# Designing a minibinder for an Actinoalloteichus DUF3343 protein

The target was a DUF3343 domain-containing protein from Actinoalloteichus.

Target sequence: MADLVTVIVRFLPGVVGETWRTSHLVPVDIEVGIPETVSTYCGVRIARGTAEVLEAYAGMPCELCLLKQPRSGAGA

Starting binder: GPKSFEERIDELEEIRSELQDIYMASPSKELDELFSIIEKNVRIILENEESLEKLKEIISLFKKGKIKEGEKLIKEFREDVKRRRQ

Backbone model:
């Protein structure tokens, strides 16, 4: 069974308009690592090198990601 | 028929995915504004099937290349959501 962790990611400045830079949640298989494109719980796709990983929420969290994530793995 | 709350969440996820495709192909301030409206009003949108249907209509217009019609509906959508937020 996969050993998934939830990672907080946000597009880097300049990649998208500021409104798209909310903090998204991404399931990551620790043993597989981060693929070239990750899908957030809310359906937004993030390509490698276009986003930063956050250790804690910065700015506004994505509400839809919060609704879609598994309850036992809820962030903040 | 009417959709469950879980089905509405899945639909909004699909709308967000399609909006991303549209935005990345042709970024604009109007699409930035639409994303902001959605992000700030997720609960209102999920509780109101009319809001979901309007979003699908906007996406459809952009996919058909009817950009100015889509932009007009974004303005209407903003006012609809603002009214409900009161």
């Amino acid at each position: 069974m996969a050993d998934l962790v939830t990672v907080i990611v946000r597009f880097l400045p300049g990649v998208v308009g500021e409104t798209w830079r909310t903090s998204h949640l991404v399931p990551v298989d620790i043993e597989v690592g981060i693929p070239e494109t990750v899908s957030t719980y809310c359906g937004v796709r993030i390509a490698r090198g276009t986003a930063e990983v956050l250790e804690a929420y910065a700015g506004m969290p994505c509400e839809l990601c919060l609704l879609k994530q598994p309850r036992s793995g809820a962030g903040a | 028929g009417p959709k469950s709350f879980e089905e509405r969440i899945d639909e909004l996820e699909e709308i967000r995915s399609e909006l991303q495709d549209i935005y990345m192909a042709s970024p604009s301030k109007e699409l930035d504004e639409l994303f902001s409206i959605i992000e700030k009003n997720v609960r209102i949108i999920l509780e109101n099937e009319e809001s979901l249907e309007k979003l699908k209509e906007i996406i459809s217009l952009f996919k058909k290349g009817k950009i100015k019609e889509g932009e007009k509906l974004i303005k209407e959508f903003r006012e609809d959501v603002k009214r409900r937020r009161q």

All structures and binding effects here were computed rather than measured, and they could be mistaken.

## Helix 1 at the target's Lys68

In this binder, D10E was predicted to leave binding about the same. Asp10, on the first helix, had formed a salt bridge with the target's Lys68. The longer glutamate kept the charge but found no lasting partner, which suggested that the bridge contributed little. The starting design remained the parent.

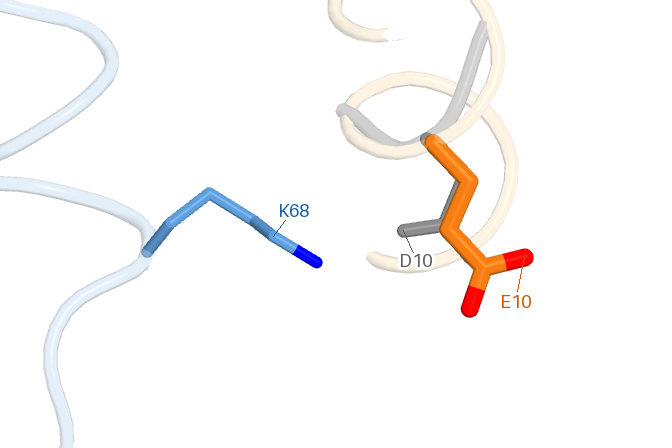
D10E near the target's Lys68, with the old side chain in gray, the new one in orange and target residues in blue. Each close-up shows one of several predicted models, with close polar atoms joined by dashes; the discussion ignores those that don't recur across predictions.

## Around the target's Trp20 and Arg45

The sequence containing Y23R bound more loosely in the prediction. Tyr23, on helix 1, had rested against the target's Val16 and Trp20 and hydrogen-bonded to the backbone of Gly17. With arginine, the binder could not be placed reliably. A flexible, charged chain was probably a poor substitute for a ring on this nonpolar patch.

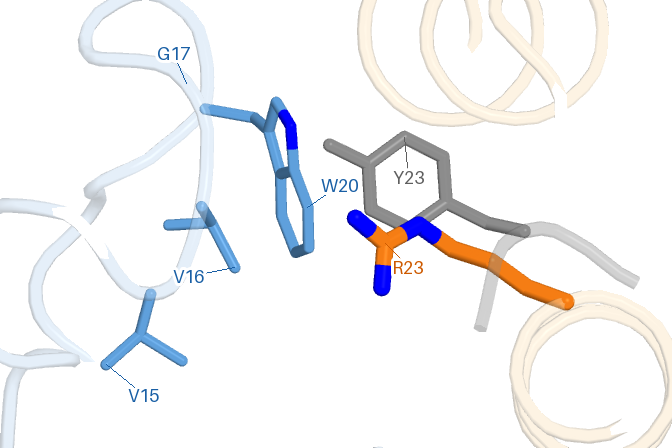
Y23R with the target's Val15, Val16, Gly17 and Trp20.

Incorporating D32S was expected to reduce affinity. On helix 2, Asp32 had hydrogen-bonded to the target's Trp20 and, through a backbone interaction, to Thr19. The variant's binding position was uncertain. Serine, shorter and uncharged, may have been unable to replace the carboxylate as a hydrogen-bond acceptor.

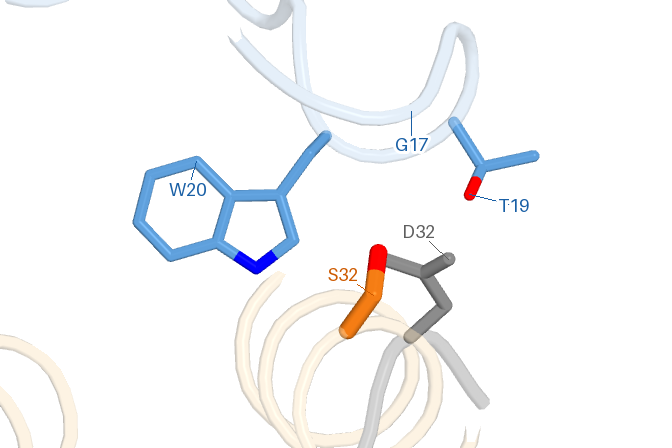
D32S with the target's Gly17, Thr19 and Trp20.

In this binder, F35P weakened predicted binding. Phe35, also on helix 2, had lain against the target's Thr19 and Trp20, and no dependable complex emerged with proline. Besides offering less surface, proline lacks the backbone NH that a helix needs, so it may have distorted this stretch.

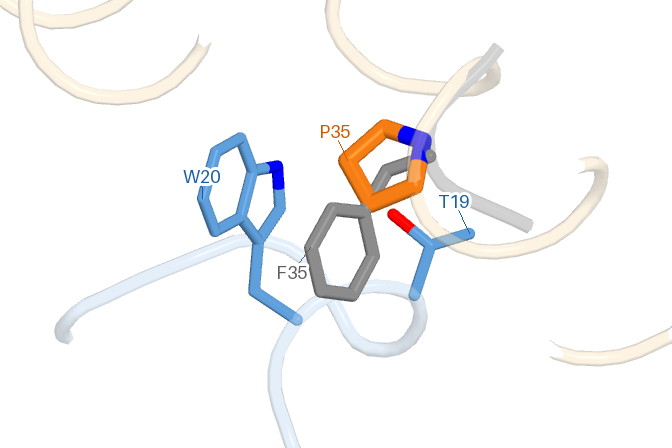
F35P with the target's Thr19 and Trp20.

The sequence containing Q20D was modelled as a looser binder. Gln20 had reached from helix 1 to the target's Trp20, Val44 and Arg45, hydrogen-bonding to the Arg45 backbone. The aspartate variant had no clear docking arrangement. Despite the positive charge nearby, this site seemed to depend on glutamine's length and neutral amide.

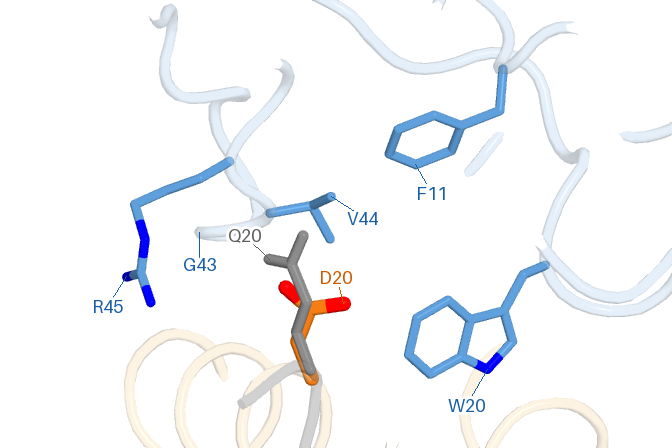
Q20D with the target's Trp20, Val44 and Arg45.

Incorporating S17L lowered the computed affinity. Ser17, on helix 1, had made a hydrogen bond to the target's Arg45, which a leucine side chain cannot do. The modelled complex became unreliable, leaving it unclear whether the missing hydroxyl or the added bulk was responsible.

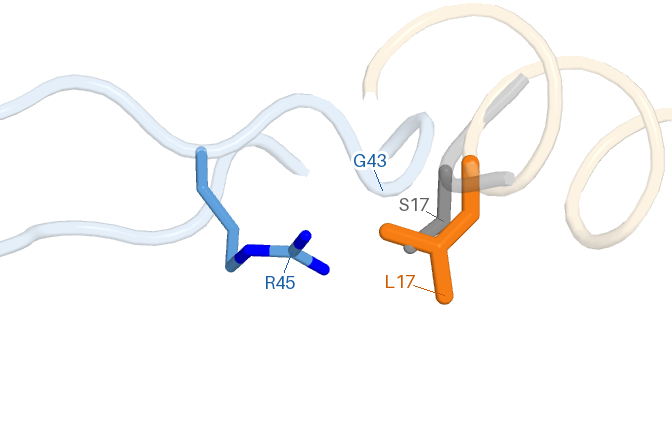
S17L with the target's Gly43 and Arg45.

In this binder, L19K was predicted to reduce binding sharply. Leu19, on helix 1, had nestled against the target's Trp20, and with lysine the binder found no convincing fit. The likely cost was bringing a charge into a nonpolar contact.

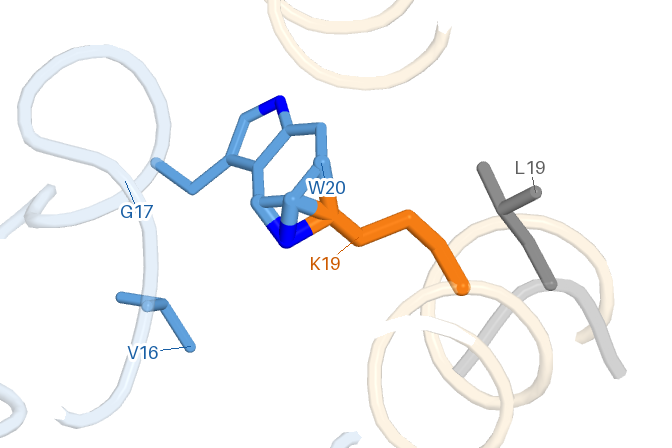
L19K with the target's Val16, Gly17 and Trp20.

The sequence containing F35I bound with roughly unchanged predicted tightness. Like phenylalanine, isoleucine contacted the target's Thr19 and Trp20. Elsewhere, the binder's Leu19 lost touch with Trp20, and its Glu39 let go of the target's Cys62 and Glu63 backbone. A ring was apparently not essential at position 35. None of the edits so far was carried forward.

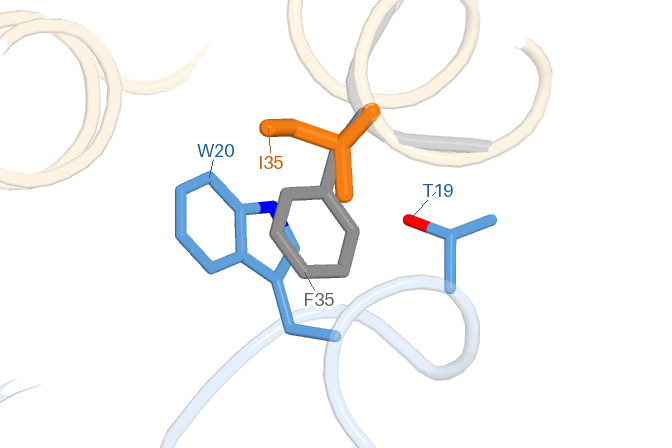
F35I with the target's Thr19 and Trp20.

## Beside the target's Lys68 and Glu63

Incorporating D10I made little difference to expected affinity. The salt bridge to the target's Lys68 disappeared, and isoleucine made no consistent contact in its place. With acidic and hydrophobic replacements faring alike, binder position 10 looked tolerant.

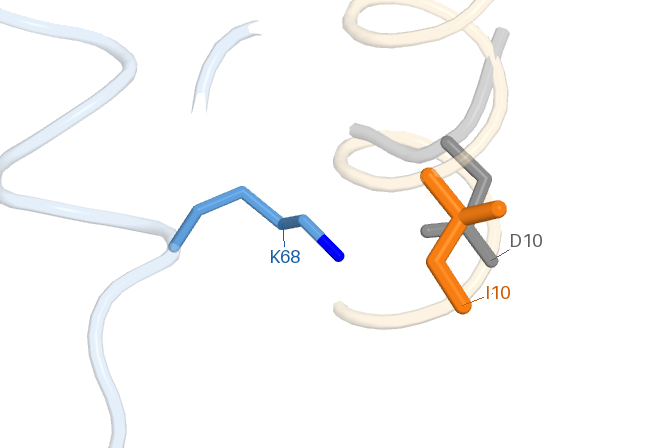
D10I near the target's Lys68.

In this binder, E39Y left modelled binding essentially unaltered. Glu39, on helix 2, had touched the target's Thr22 and Cys62 and hydrogen-bonded to the Glu63 backbone. Tyrosine kept the packing but bonded to the backbone of Met60 instead, while the binder's Arg43 gained a salt bridge with Glu63. The exchange seemed to be an even one, and the parent stayed the same.

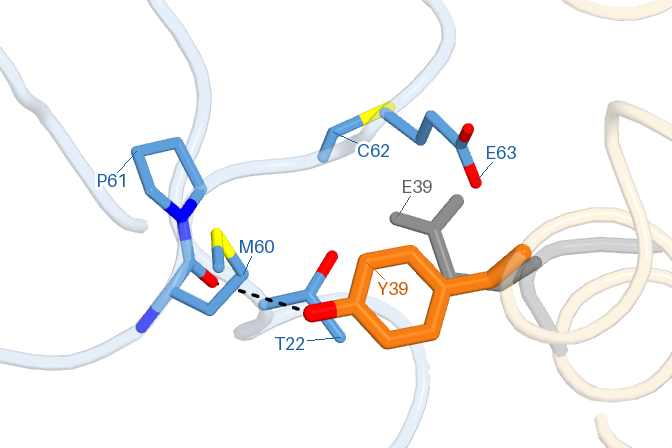
E39Y with the target's Thr22, Met60, Cys62 and Glu63.

## Helix 2 at the target's Thr19 and Trp20

The sequence containing F35Y was predicted to bind more tightly. Tyrosine preserved the contacts with the target's Thr19 and Trp20, and the binder's Met24 newly met the target's Phe11. Keeping the ring while adding a hydroxyl may have suited this partly polar surface or subtly reseated the binder. This variant became the parent.

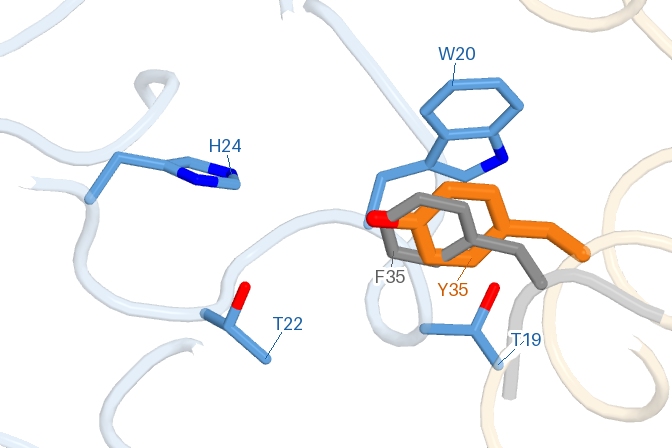
F35Y with the target's Thr19, Trp20, Thr22 and His24.

Incorporating D32K caused a large drop in computed affinity, and the edit was not kept. In place of Asp32's hydrogen bonds with the target's Thr19 and Trp20, there was no trustworthy binding arrangement. Lysine is long and positive, and its side chain cannot accept a hydrogen bond. Together with the serine result, this pointed to a preference for the carboxylate.

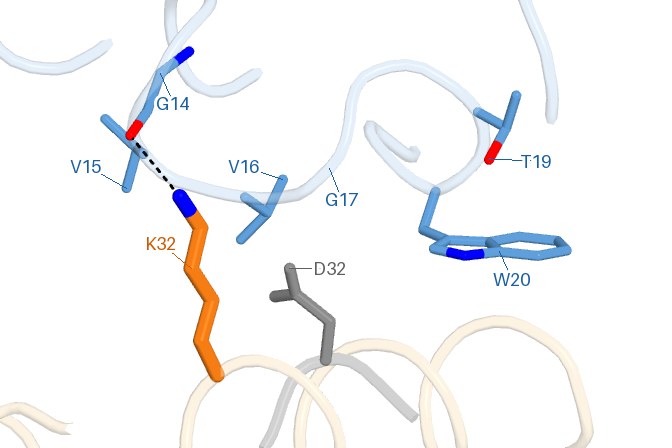
D32K with the target's Val16, Gly17, Thr19 and Trp20.

## Along the two binder helices

In this binder, I9M boosted predicted binding. In the parent, Ile9 on helix 1 had leaned on the target's Leu64 and Leu67, whereas methionine lay against Leu67 and Lys68. The binder's Glu13 also gained packing with Lys68, although its Ser17 lost a backbone hydrogen bond with the target's Arg45. A longer, unbranched side chain perhaps fitted this target helix more comfortably. The new parent carried F35Y and I9M.

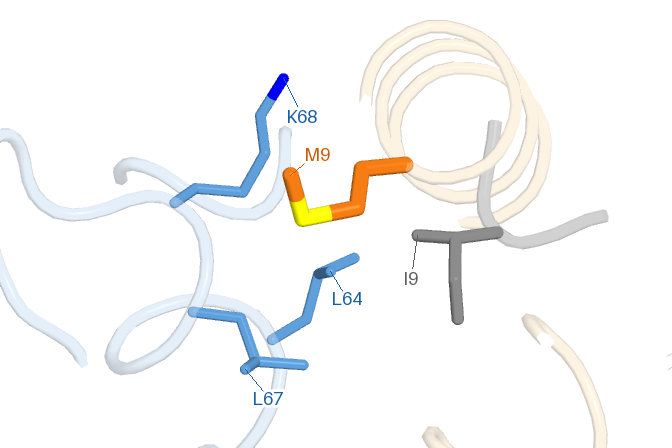
I9M with the target's Leu64, Leu67 and Lys68.

The sequence containing L31A was expected to bind about as tightly as the parent. Leu31, on helix 2, had only grazed the target's Trp20, and alanine did likewise, so the larger side chain probably added little. The binder's Glu13 lost its packing against the target's Lys68, and its Asp32 lost the backbone hydrogen bond with Thr19, at no evident cost. The edit was left behind.

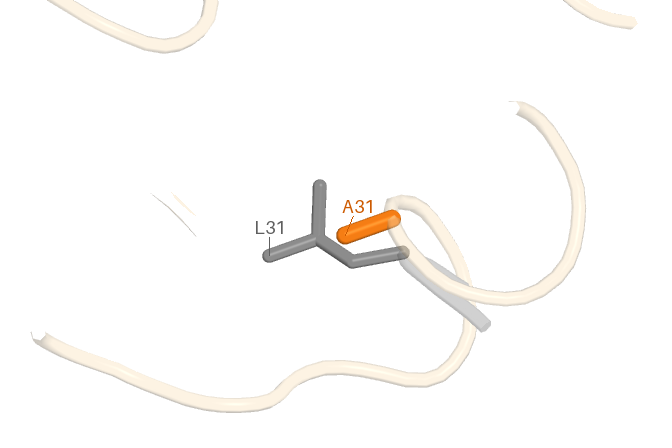
L31A, with no target residue close enough to be drawn.

Incorporating Q20Y greatly reduced predicted affinity. Tyrosine retained glutamine's contacts with the target's Trp20, Val44 and Arg45, including the bond to the Arg45 backbone. Around it, the binder's Ser17 gained contact with the target's Gly43, but its Glu13, Arg16 and Met24 parted from Gly43, Val44 and Val16, respectively. The bulky ring may have nudged helix 1 out of place. Given the aspartate result, glutamine's size seemed well matched to the site, and Gln20 stayed.

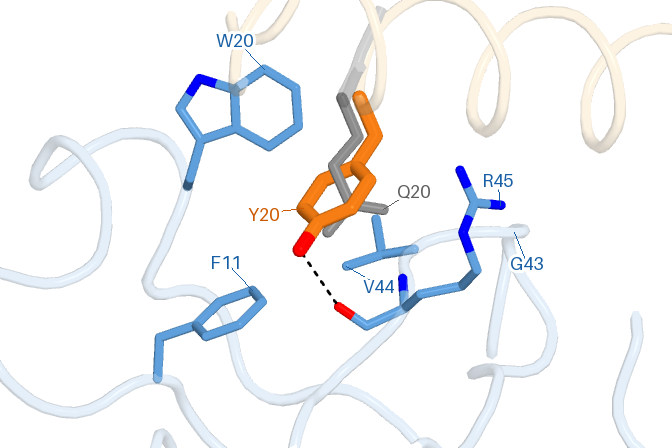
Q20Y with the target's Phe11, Trp20, Val44 and Arg45.

In this binder, R16M strengthened modelled binding by a large margin. Arg16, on helix 1, had pressed against the target's Cys42 and Val44, while methionine merely brushed Cys42 and Leu64. These lighter contacts did not explain the gain. One possibility was that methionine spared the binder the cost of burying a charge beside nonpolar residues. The edit was kept.

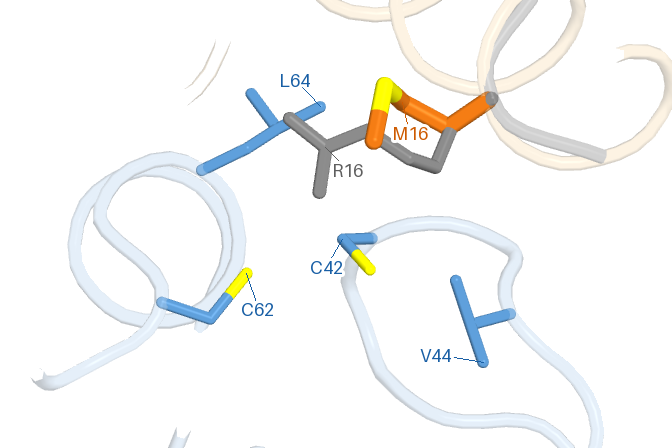
R16M with the target's Cys42, Val44, Cys62 and Leu64.

## The whole interface

The best design combined F35Y, I9M and R16M. It was predicted to bind far better than the starting design, with a confidently modelled interface.

Final binder: GPKSFEERMDELEEIMSELQDIYMASPSKELDELYSIIEKNVRIILENEESLEKLKEIISLFKKGKIKEGEKLIKEFREDVKRRRQ

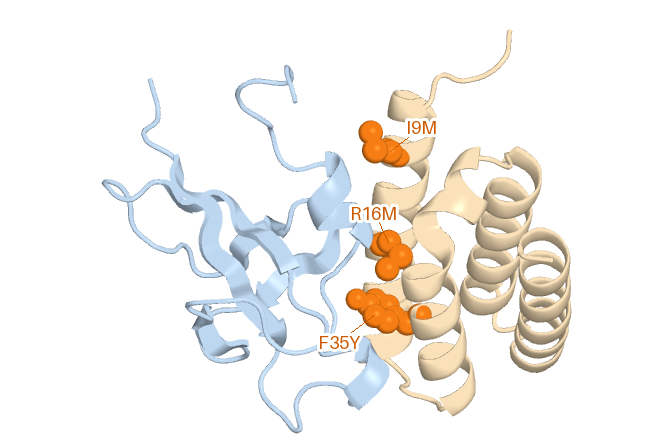
The final complex, with the target in pale blue, the binder in pale orange and the side chains that differ from the start as orange spheres.

The predictions favored a binder that surrounded the target's Trp20, using nonpolar Leu19, aromatic Tyr23 and the hydrogen-bonding carboxylate of Asp32. Position 35 accepted a sizeable hydrophobic side chain but did best with tyrosine, which in the final model also hydrogen-bonded to the target's Thr22. Facing the target's Arg45, the preferred binder residues were small, polar Ser17 and the neutral amide of Gln20.

Near the target's Cys42 and its Leu64 to Lys68 stretch, the predictions favored methionine's flexible, uncharged chain at binder positions 9 and 16. Positions 10, 31 and 39 tolerated the replacements tried. The changes to avoid were positive charges at binder positions 19, 23 and 32, serine at 32, leucine at 17, a short acid or bulky ring at 20, and proline at 35.